Fitting an Antibody Fv to a GFA Family Protein

A protein surface that mixes charged side chains with small residues and exposed backbone poses an awkward chemical problem. Polar groups give up water when a binder covers them and need suitable partners in return, while alanine, glycine and proline offer only shallow features to pack against. The site considered here, formed by strands, loops and a short helical stretch of a GFA family protein from Pseudomonadota, was of this kind. Every structure and outcome below came from computation, and no affinity was measured.

The target sequence, which may be one domain of the protein, was: MERTASCLCGDLRITVDGDPAQVNMCSCTECQRRSGSAFQLGTFFQESQIKAIEGESRIYTRTGGSGNAIDLHFCPTCGVSVYFRPAARPSIVGIHGGCFADPDFPAPNTAGWNKHKHDWVVIPDGTEGFDENPQ

The starting antibody Fv was: VH: EVQLQQSGVELVRAGSSVKMSCKASGYTFTNDIINWVKQRPGQGLEWIGYNYPDYDHAAYNEKFKGKTTLTVDKSSSTAYMQLRSLTSEDSAVYFCARYDRGKRGSRLDYWGQGTTLTVSS VL: DIQMTQIPSSLSASLGDRVSISCRASQDIFNSVNWYQQKPDGTIKLLIYFASKLQSGVPSRFSGSGSGTDYSLTISNLEQEDIATYFCQQYLDLPLTFGGGTKLEIK

Co-folded model of the target and the binder:
Amino acid sequence: MERTASCLCGDLRITVDGDPAQVNMCSCTECQRRSGSAFQLGTFFQESQIKAIEGESRIYTRTGGSGNAIDLHFCPTCGVSVYFRPAARPSIVGIHGGCFADPDFPAPNTAGWNKHKHDWVVIPDGTEGFDENPQ
Amino acid sequence: EVQLQQSGVELVRAGSSVKMSCKASGYTFTNDIINWVKQRPGQGLEWIGYNYPDYDHAAYNEKFKGKTTLTVDKSSSTAYMQLRSLTSEDSAVYFCARYDRGKRGSRLDYWGQGTTLTVSS
Amino acid sequence: DIQMTQIPSSLSASLGDRVSISCRASQDIFNSVNWYQQKPDGTIKLLIYFASKLQSGVPSRFSGSGSGTDYSLTISNLEQEDIATYFCQQYLDLPLTFGGGTKLEIK
């Protein structure tokens, strides 16, 4: 099954085959800021699942408190961040789940940094919650 | 085009420290990650860690934590590796290599020529 | 850590021969494997990335294949300049790890 994530203007797109290895609902303050949302929905795929990356991206790099670098790929036209590459997991490509714009996309199996979660956000049944990074 | 020029042969005493360099040219230094690799005679290749030059971030193979410090000087496009408390086990050739942050599939695509370190007692 | 087992450790062949070098990972690595050439003077360059993709500037007589845990580098039509040691390297996870190497000599 192919899935395509896109920026707002459609210029930057990434197409994957199959299901994500992990879907994480991250409530850390960095993820809240970079997503502009109460949490960031991170979907993680092996590089072998990537069928295509189309359009130009620019990179903005962040480090977390653990020293893990993350390269955020965003559309230079509309500014939407579509995918990211975590340096600590060099074979993984992360895709912002909202960029699929698909209500049938797999639900999170983990929820990280719940100690910074907004009180009104509800962790789905079957999702394993963590005060900090998932184990 | 892309070149990583490493510092020359080092002969140092056990117990001391050494700092070796890797000067990059032919690309924008802050765009890509510098990795370090150790090769002992007959032992193959061991990954030491990387440095992310854009903001001087480093990460290490657990085996080399405490032994190494990886830094960069962005103004000279140069990455550095310092080894401390040297022993004979540290005698090796040390390579720097560029990790290309391209869209997919690129890994250590350009390598320095290596710096030979010999630790004498 | 992911172990990479490389066979053979050494190999002798004639000019024009076709040879293959195998590399087995201790777990499925999903094509997250690169191949490198180290010349006798010690210089290293990338040959193959993502299991089978040819690096720019590398002769087409080099090819990579495999899946799962088993990968190989094939060199067709051996030339004198192919005298080198060859390494596989996984990048599924950190730490990055390398195979033990295959020293190729030409008769």

Heavy-chain residues carry the prefix H: and light-chain residues L:, while residues without a prefix belong to the target. Numbering runs sequentially along each chain and follows no antibody scheme. Each trial made a substitution in the template, meaning the best design up to that point.

In the starting model, CDR-H2 lay against target T61, T63, G67, A69, D71 and A87. CDR-H3 reached D71, R85 and the stretch from E47 to I53. The light chain covered Q46 to S48 and the loop containing A88, P90 and S91.

The first trial, H:H57Q in CDR-H2, was computed to be unfavorable. The histidine had packed against target T63 and G67 and formed a hydrogen bond to the G67 backbone. Glutamine can also form hydrogen bonds, but it is more flexible and lacks a flat ring, so it may have fitted this loop less well. The variant could not be placed reliably on the target, which left that explanation tentative.

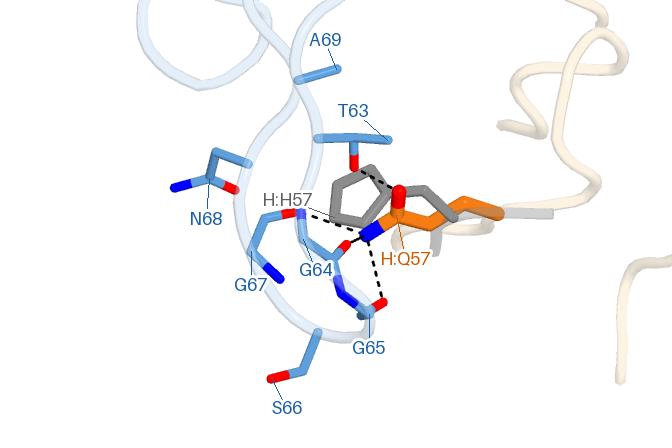
H:H57Q beside target residues T63 to A69, with the old side chain in gray, the new one in orange and the target's residues in blue. Throughout, dashed lines are the polar contacts of just the one model drawn; the discussion ignores those that don't recur across predictions.

With H:Y50S, also in CDR-H2, the design was predicted to bind more weakly. The tyrosine had rested against target A87. Serine keeps a hydroxyl but loses the ring and most of the reach, so it probably could not cover the alanine's methyl group. No dependable model of the complex emerged to confirm this.

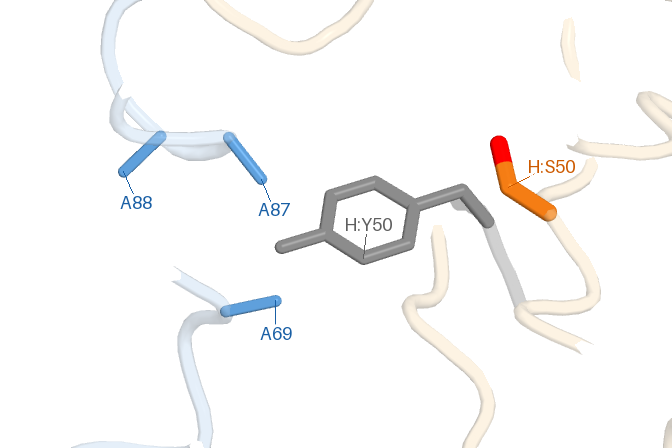
H:Y50S with target A69, A87 and A88.

The modelled interface deteriorated with H:Y52K. This CDR-H2 tyrosine had packed against target T61, A69 and D71 while hydrogen bonding to D71. A lysine might in principle pair with that aspartate, but its narrow, mobile chain is a poor replacement for a broad ring lying across neighboring strands. The lost surface was a plausible cause, although the variant's position on the target was uncertain.

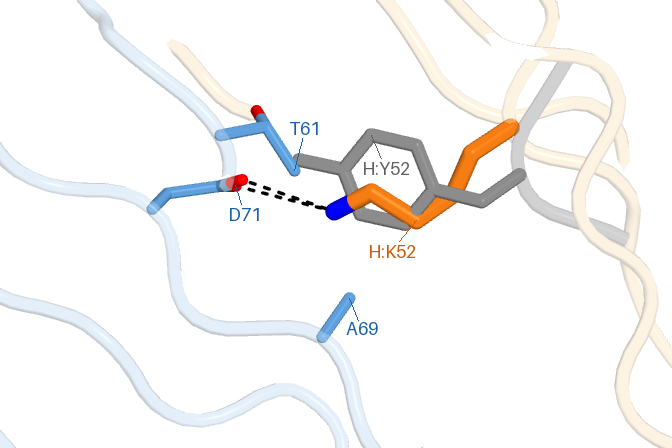
H:Y52K with target T61, A69 and D71.

In CDR-L3, L:L94F was computed to be unfavorable. Leucine had nestled against target A88 and P90, a small nonpolar patch. Phenylalanine is also hydrophobic, but it is longer and has a rigid ring. No trustworthy arrangement was found for it, and a mismatch of shape could only be inferred.

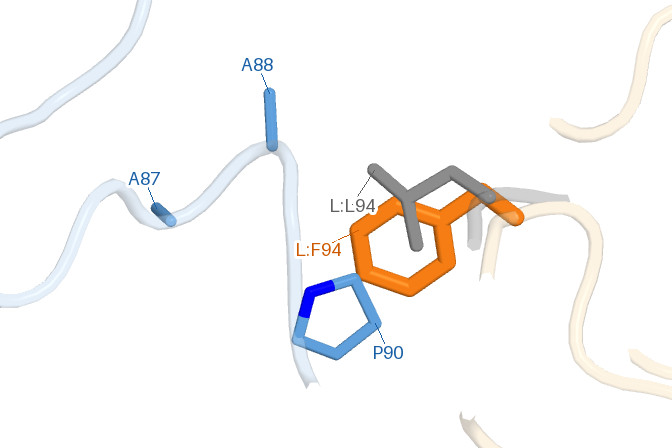
L:L94F with target A87, A88 and P90.

The substitution H:R107K in CDR-H3 was predicted to bind more tightly. Neither the arginine nor the lysine made a persistent contact with the target, so direct contacts did not explain the gain. The exchange kept the positive charge while removing the bulky guanidinium group, which may have changed how the loop settled. H:K107 was carried forward in the new template.

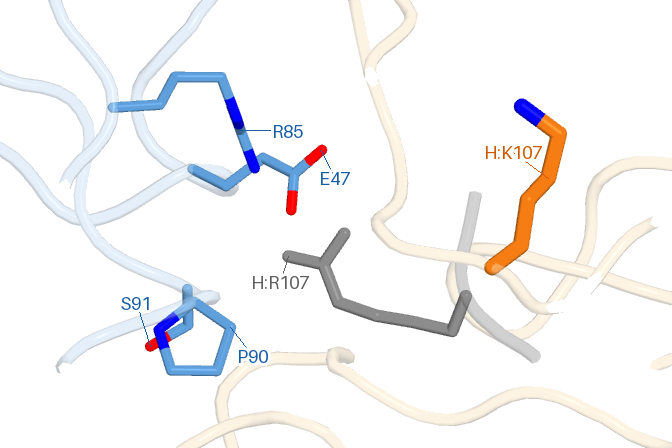
H:R107K with target E47, R85, P90 and S91.

At the adjacent position, H:S106D made the modelled interface deteriorate sharply. In the template, the serine formed hydrogen bonds to target R85 and the backbone of P90. An aspartate near an arginine might seem attractive, but it is larger than serine and normally cannot donate a hydrogen bond to a backbone carbonyl. The variant gave no credible bound structure; crowding and the loss of a donor were both possible reasons.

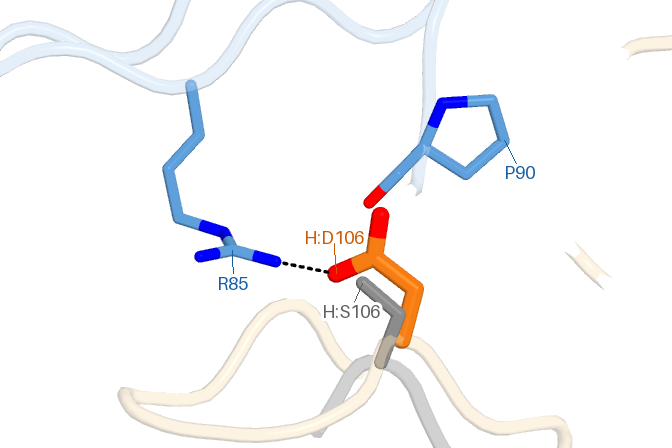
H:S106D with target R85 and P90.

The trial of L:L94W was computed to be strongly unfavorable. Tryptophan put a still larger ring system where leucine had met target A88 and P90, and again the complex could not be modelled with confidence. Together with the phenylalanine result, this suggested that added hydrophobic area was of no use here if the side chain could not be accommodated.

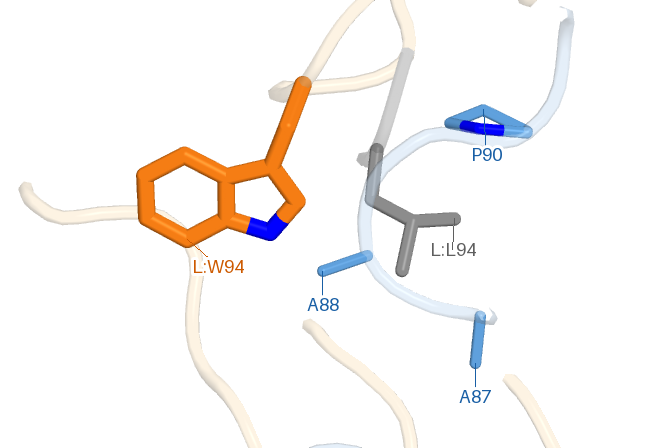
L:L94W with target A87, A88 and P90.

With H:R101M in CDR-H3, the design was predicted to bind much more tightly. The arginine had packed against target I59 and D71, hydrogen bonded to T61 and formed a salt bridge with D71. Methionine gave up the polar side-chain interactions and the I59 contact. It packed against D71, R85 and A87, and its backbone formed a hydrogen bond to R85.

The change spread through the interface. H:N31 gained contact with target T61, H:Y52 with T63, and H:Y50 formed a hydrogen bond to the A88 backbone. Meanwhile H:Y50 lost a hydrogen bond to N68, H:H57 lost its bond to the G67 backbone, and L:F30 drew away from Q46. A flexible, uncharged side chain may have suited the alanine and the aliphatic part of R85, while sparing the binder a positive charge near that arginine. A salt bridge must repay the cost of removing water from both partners, and this one was evidently dispensable in the model. H:M101 joined H:K107 in the template.

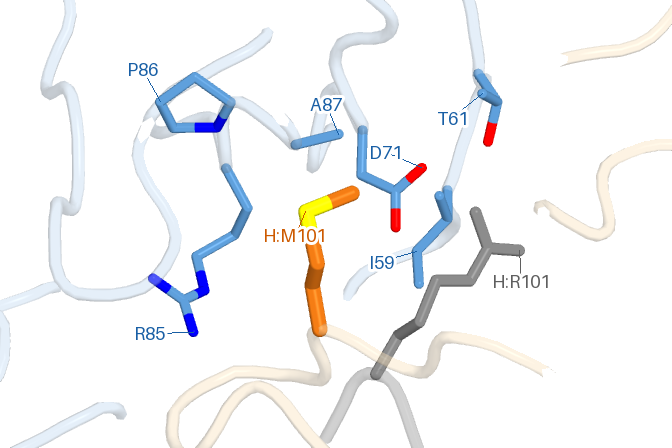
H:R101M with target I59, T61, D71, R85, P86 and A87.

The substitution L:F30Y in CDR-L1 left predicted binding essentially unchanged. By now the phenylalanine only grazed target Q46 and S48, and the tyrosine merely brushed S48. The added hydroxyl found no steady partner, as might be expected at the rim of an interface. H:R104 lost its hydrogen bond to the E47 backbone without evident cost. The template kept phenylalanine.

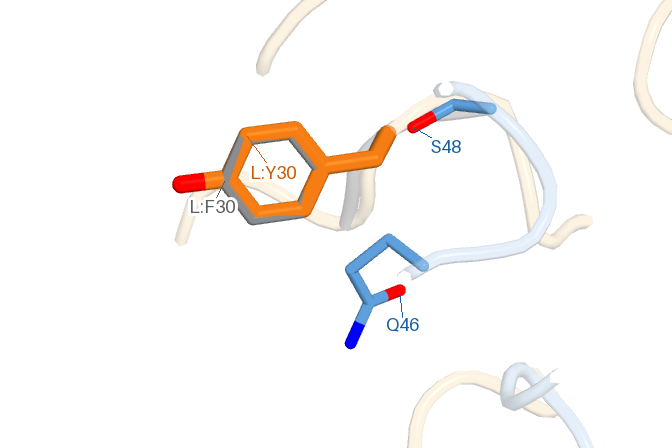
L:F30Y with target Q46 and S48.

A design carrying L:L94R was predicted to bind far more weakly. It traded the leucine against target A88 and P90 for a long, charged side chain to which neither residue could offer a countercharge. Its placement was unresolved, as with the aromatic variants. All three replacements were larger than leucine, so limited room was the simplest shared explanation, with charge a possible further burden.

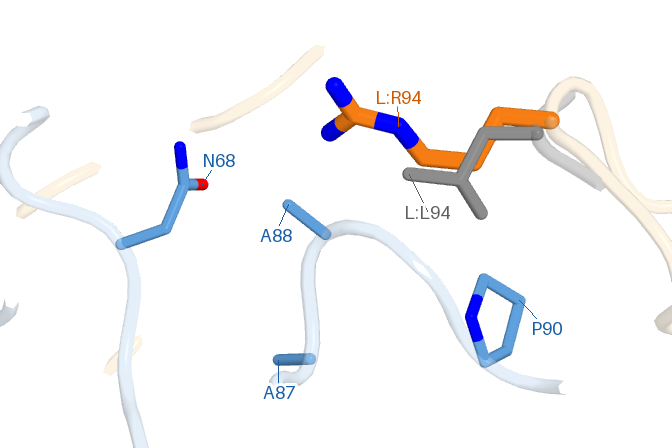
L:L94R with target N68, A87, A88 and P90.

The modelled interface also deteriorated greatly with H:S106M. In this template the serine packed against target P90 as well as hydrogen bonding to its backbone and to R85. Methionine is longer and has no hydroxyl, and it yielded no reliable complex. Since both an acidic and a nonpolar replacement fared badly, the position appeared to need serine's small size, its hydroxyl, or both.

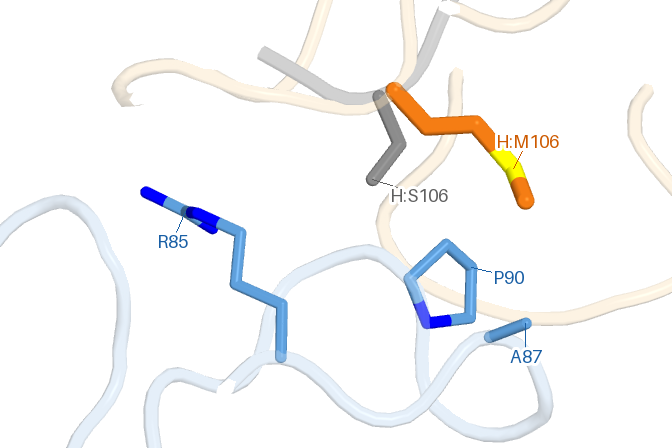
H:S106M with target R85, A87 and P90.

The trial of H:H57Y was computed to be about neutral. In the current template, the histidine lay against target G67 and N68 and hydrogen bonded to N68. Tyrosine preserved the packing but not the hydrogen bond, suggesting that this bond contributed little overall. Histidine was retained.

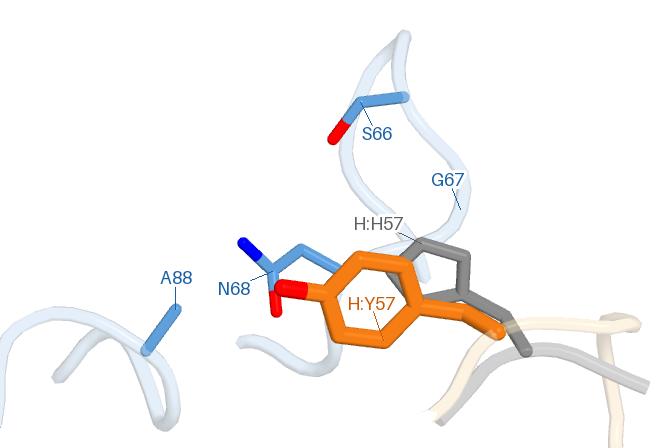
H:H57Y with target S66, G67, N68 and A88.

With H:H57E, predicted binding again hardly moved. Glutamate made only glancing contact with target S66 and G67, in place of the histidine's packing and hydrogen bond, and the bond from H:R104 to the E47 backbone disappeared. A ring was therefore not a general requirement at this position. The earlier glutamine had been tested in a template where histidine bonded to the G67 backbone, so the position may have become more tolerant as the interface shifted. The template stayed as it was.

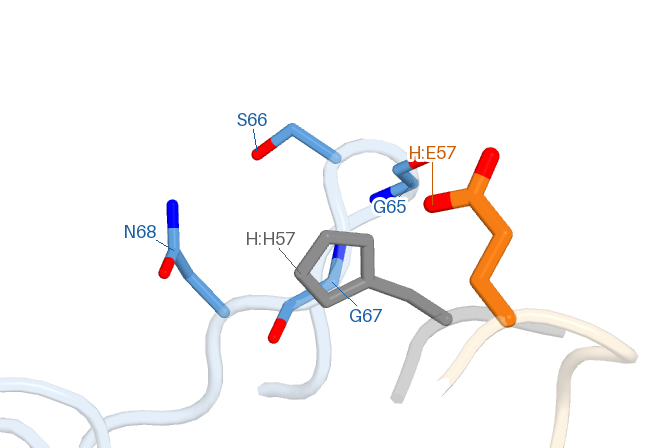
H:H57E with target G65, S66, G67 and N68.

The substitution H:Y50D was computed to be unfavorable. Tyrosine had packed against target A87 and hydrogen bonded to the A88 backbone, whereas aspartate made no lasting contact. The H:G102 backbone gained a hydrogen bond to target H73, but H:N31 left T61, and both H:Y99 and H:R104 lost hydrogen bonds, to the backbones of A87 and E47 respectively. Like serine, aspartate was probably too short to do the work of the tyrosine.

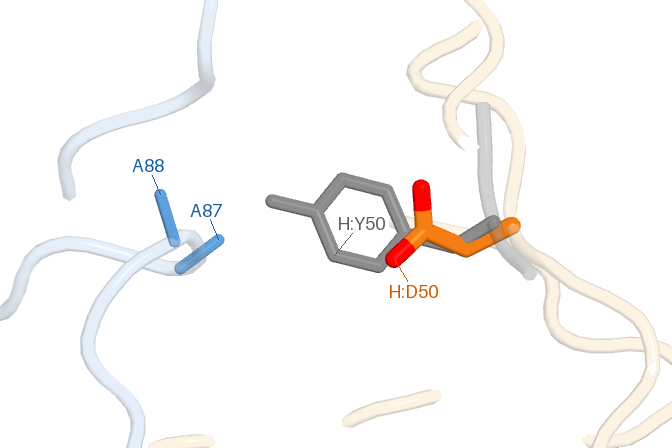
H:Y50D with target A87 and A88.

In CDR-L2, L:F50H was predicted to bind more weakly. Phenylalanine had packed against target E47 and S48. Histidine kept the E47 contact and added a hydrogen bond to it, but no longer reached S48. The new bond apparently did not compensate for a smaller, more polar ring. H:R104 also lost its bond to the E47 backbone, though the same loss had occurred in neutral trials and was unlikely to be the whole cause. The substitution was not kept.

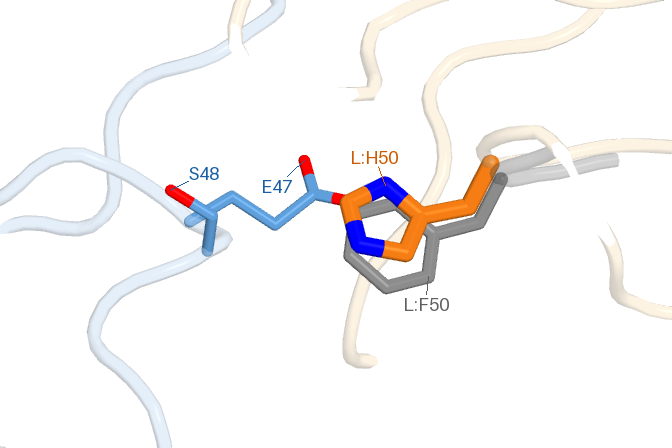
L:F50H with target E47 and S48.

The best design overall carried H:R101M and H:R107K. It was predicted to bind much more tightly than the starting Fv, although confidence in its modelled interface was only moderate.

Its sequence was: VH: EVQLQQSGVELVRAGSSVKMSCKASGYTFTNDIINWVKQRPGQGLEWIGYNYPDYDHAAYNEKFKGKTTLTVDKSSSTAYMQLRSLTSEDSAVYFCARYDMGKRGSKLDYWGQGTTLTVSS VL: DIQMTQIPSSLSASLGDRVSISCRASQDIFNSVNWYQQKPDGTIKLLIYFASKLQSGVPSRFSGSGSGTDYSLTISNLEQEDIATYFCQQYLDLPLTFGGGTKLEIK

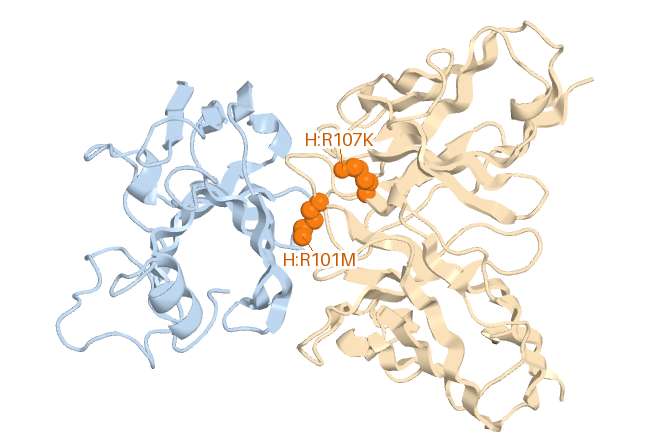
The whole final complex, with the target in pale blue, the binder in pale orange and the side chains that differ from the start as orange spheres.

For this target, the predictions favored close fit around the segment from R85 to S91: uncharged methionine at H:101 against D71, R85 and A87, a small hydroxyl-bearing serine at H:106, leucine at L:94 against A88 and P90, and tyrosine at H:50 reaching A87 and A88. On either side, they favored tyrosine at H:52 over T61, T63 and A69, and phenylalanine at L:50 over E47 and S48. Lysine was preferred to arginine at H:107 without any steady contact. H:Y99, H:G102 to H:G105, L:Y91 and L:L92 supplied further hydrogen bonds, many involving backbone atoms, but were not varied. L:30 and, in the later template, H:57 tolerated the substitutions tried. The predictions argued against enlarging L:94 or H:106, shortening H:50, and giving up well-placed aromatic packing for the prospect of a salt bridge or hydrogen bond.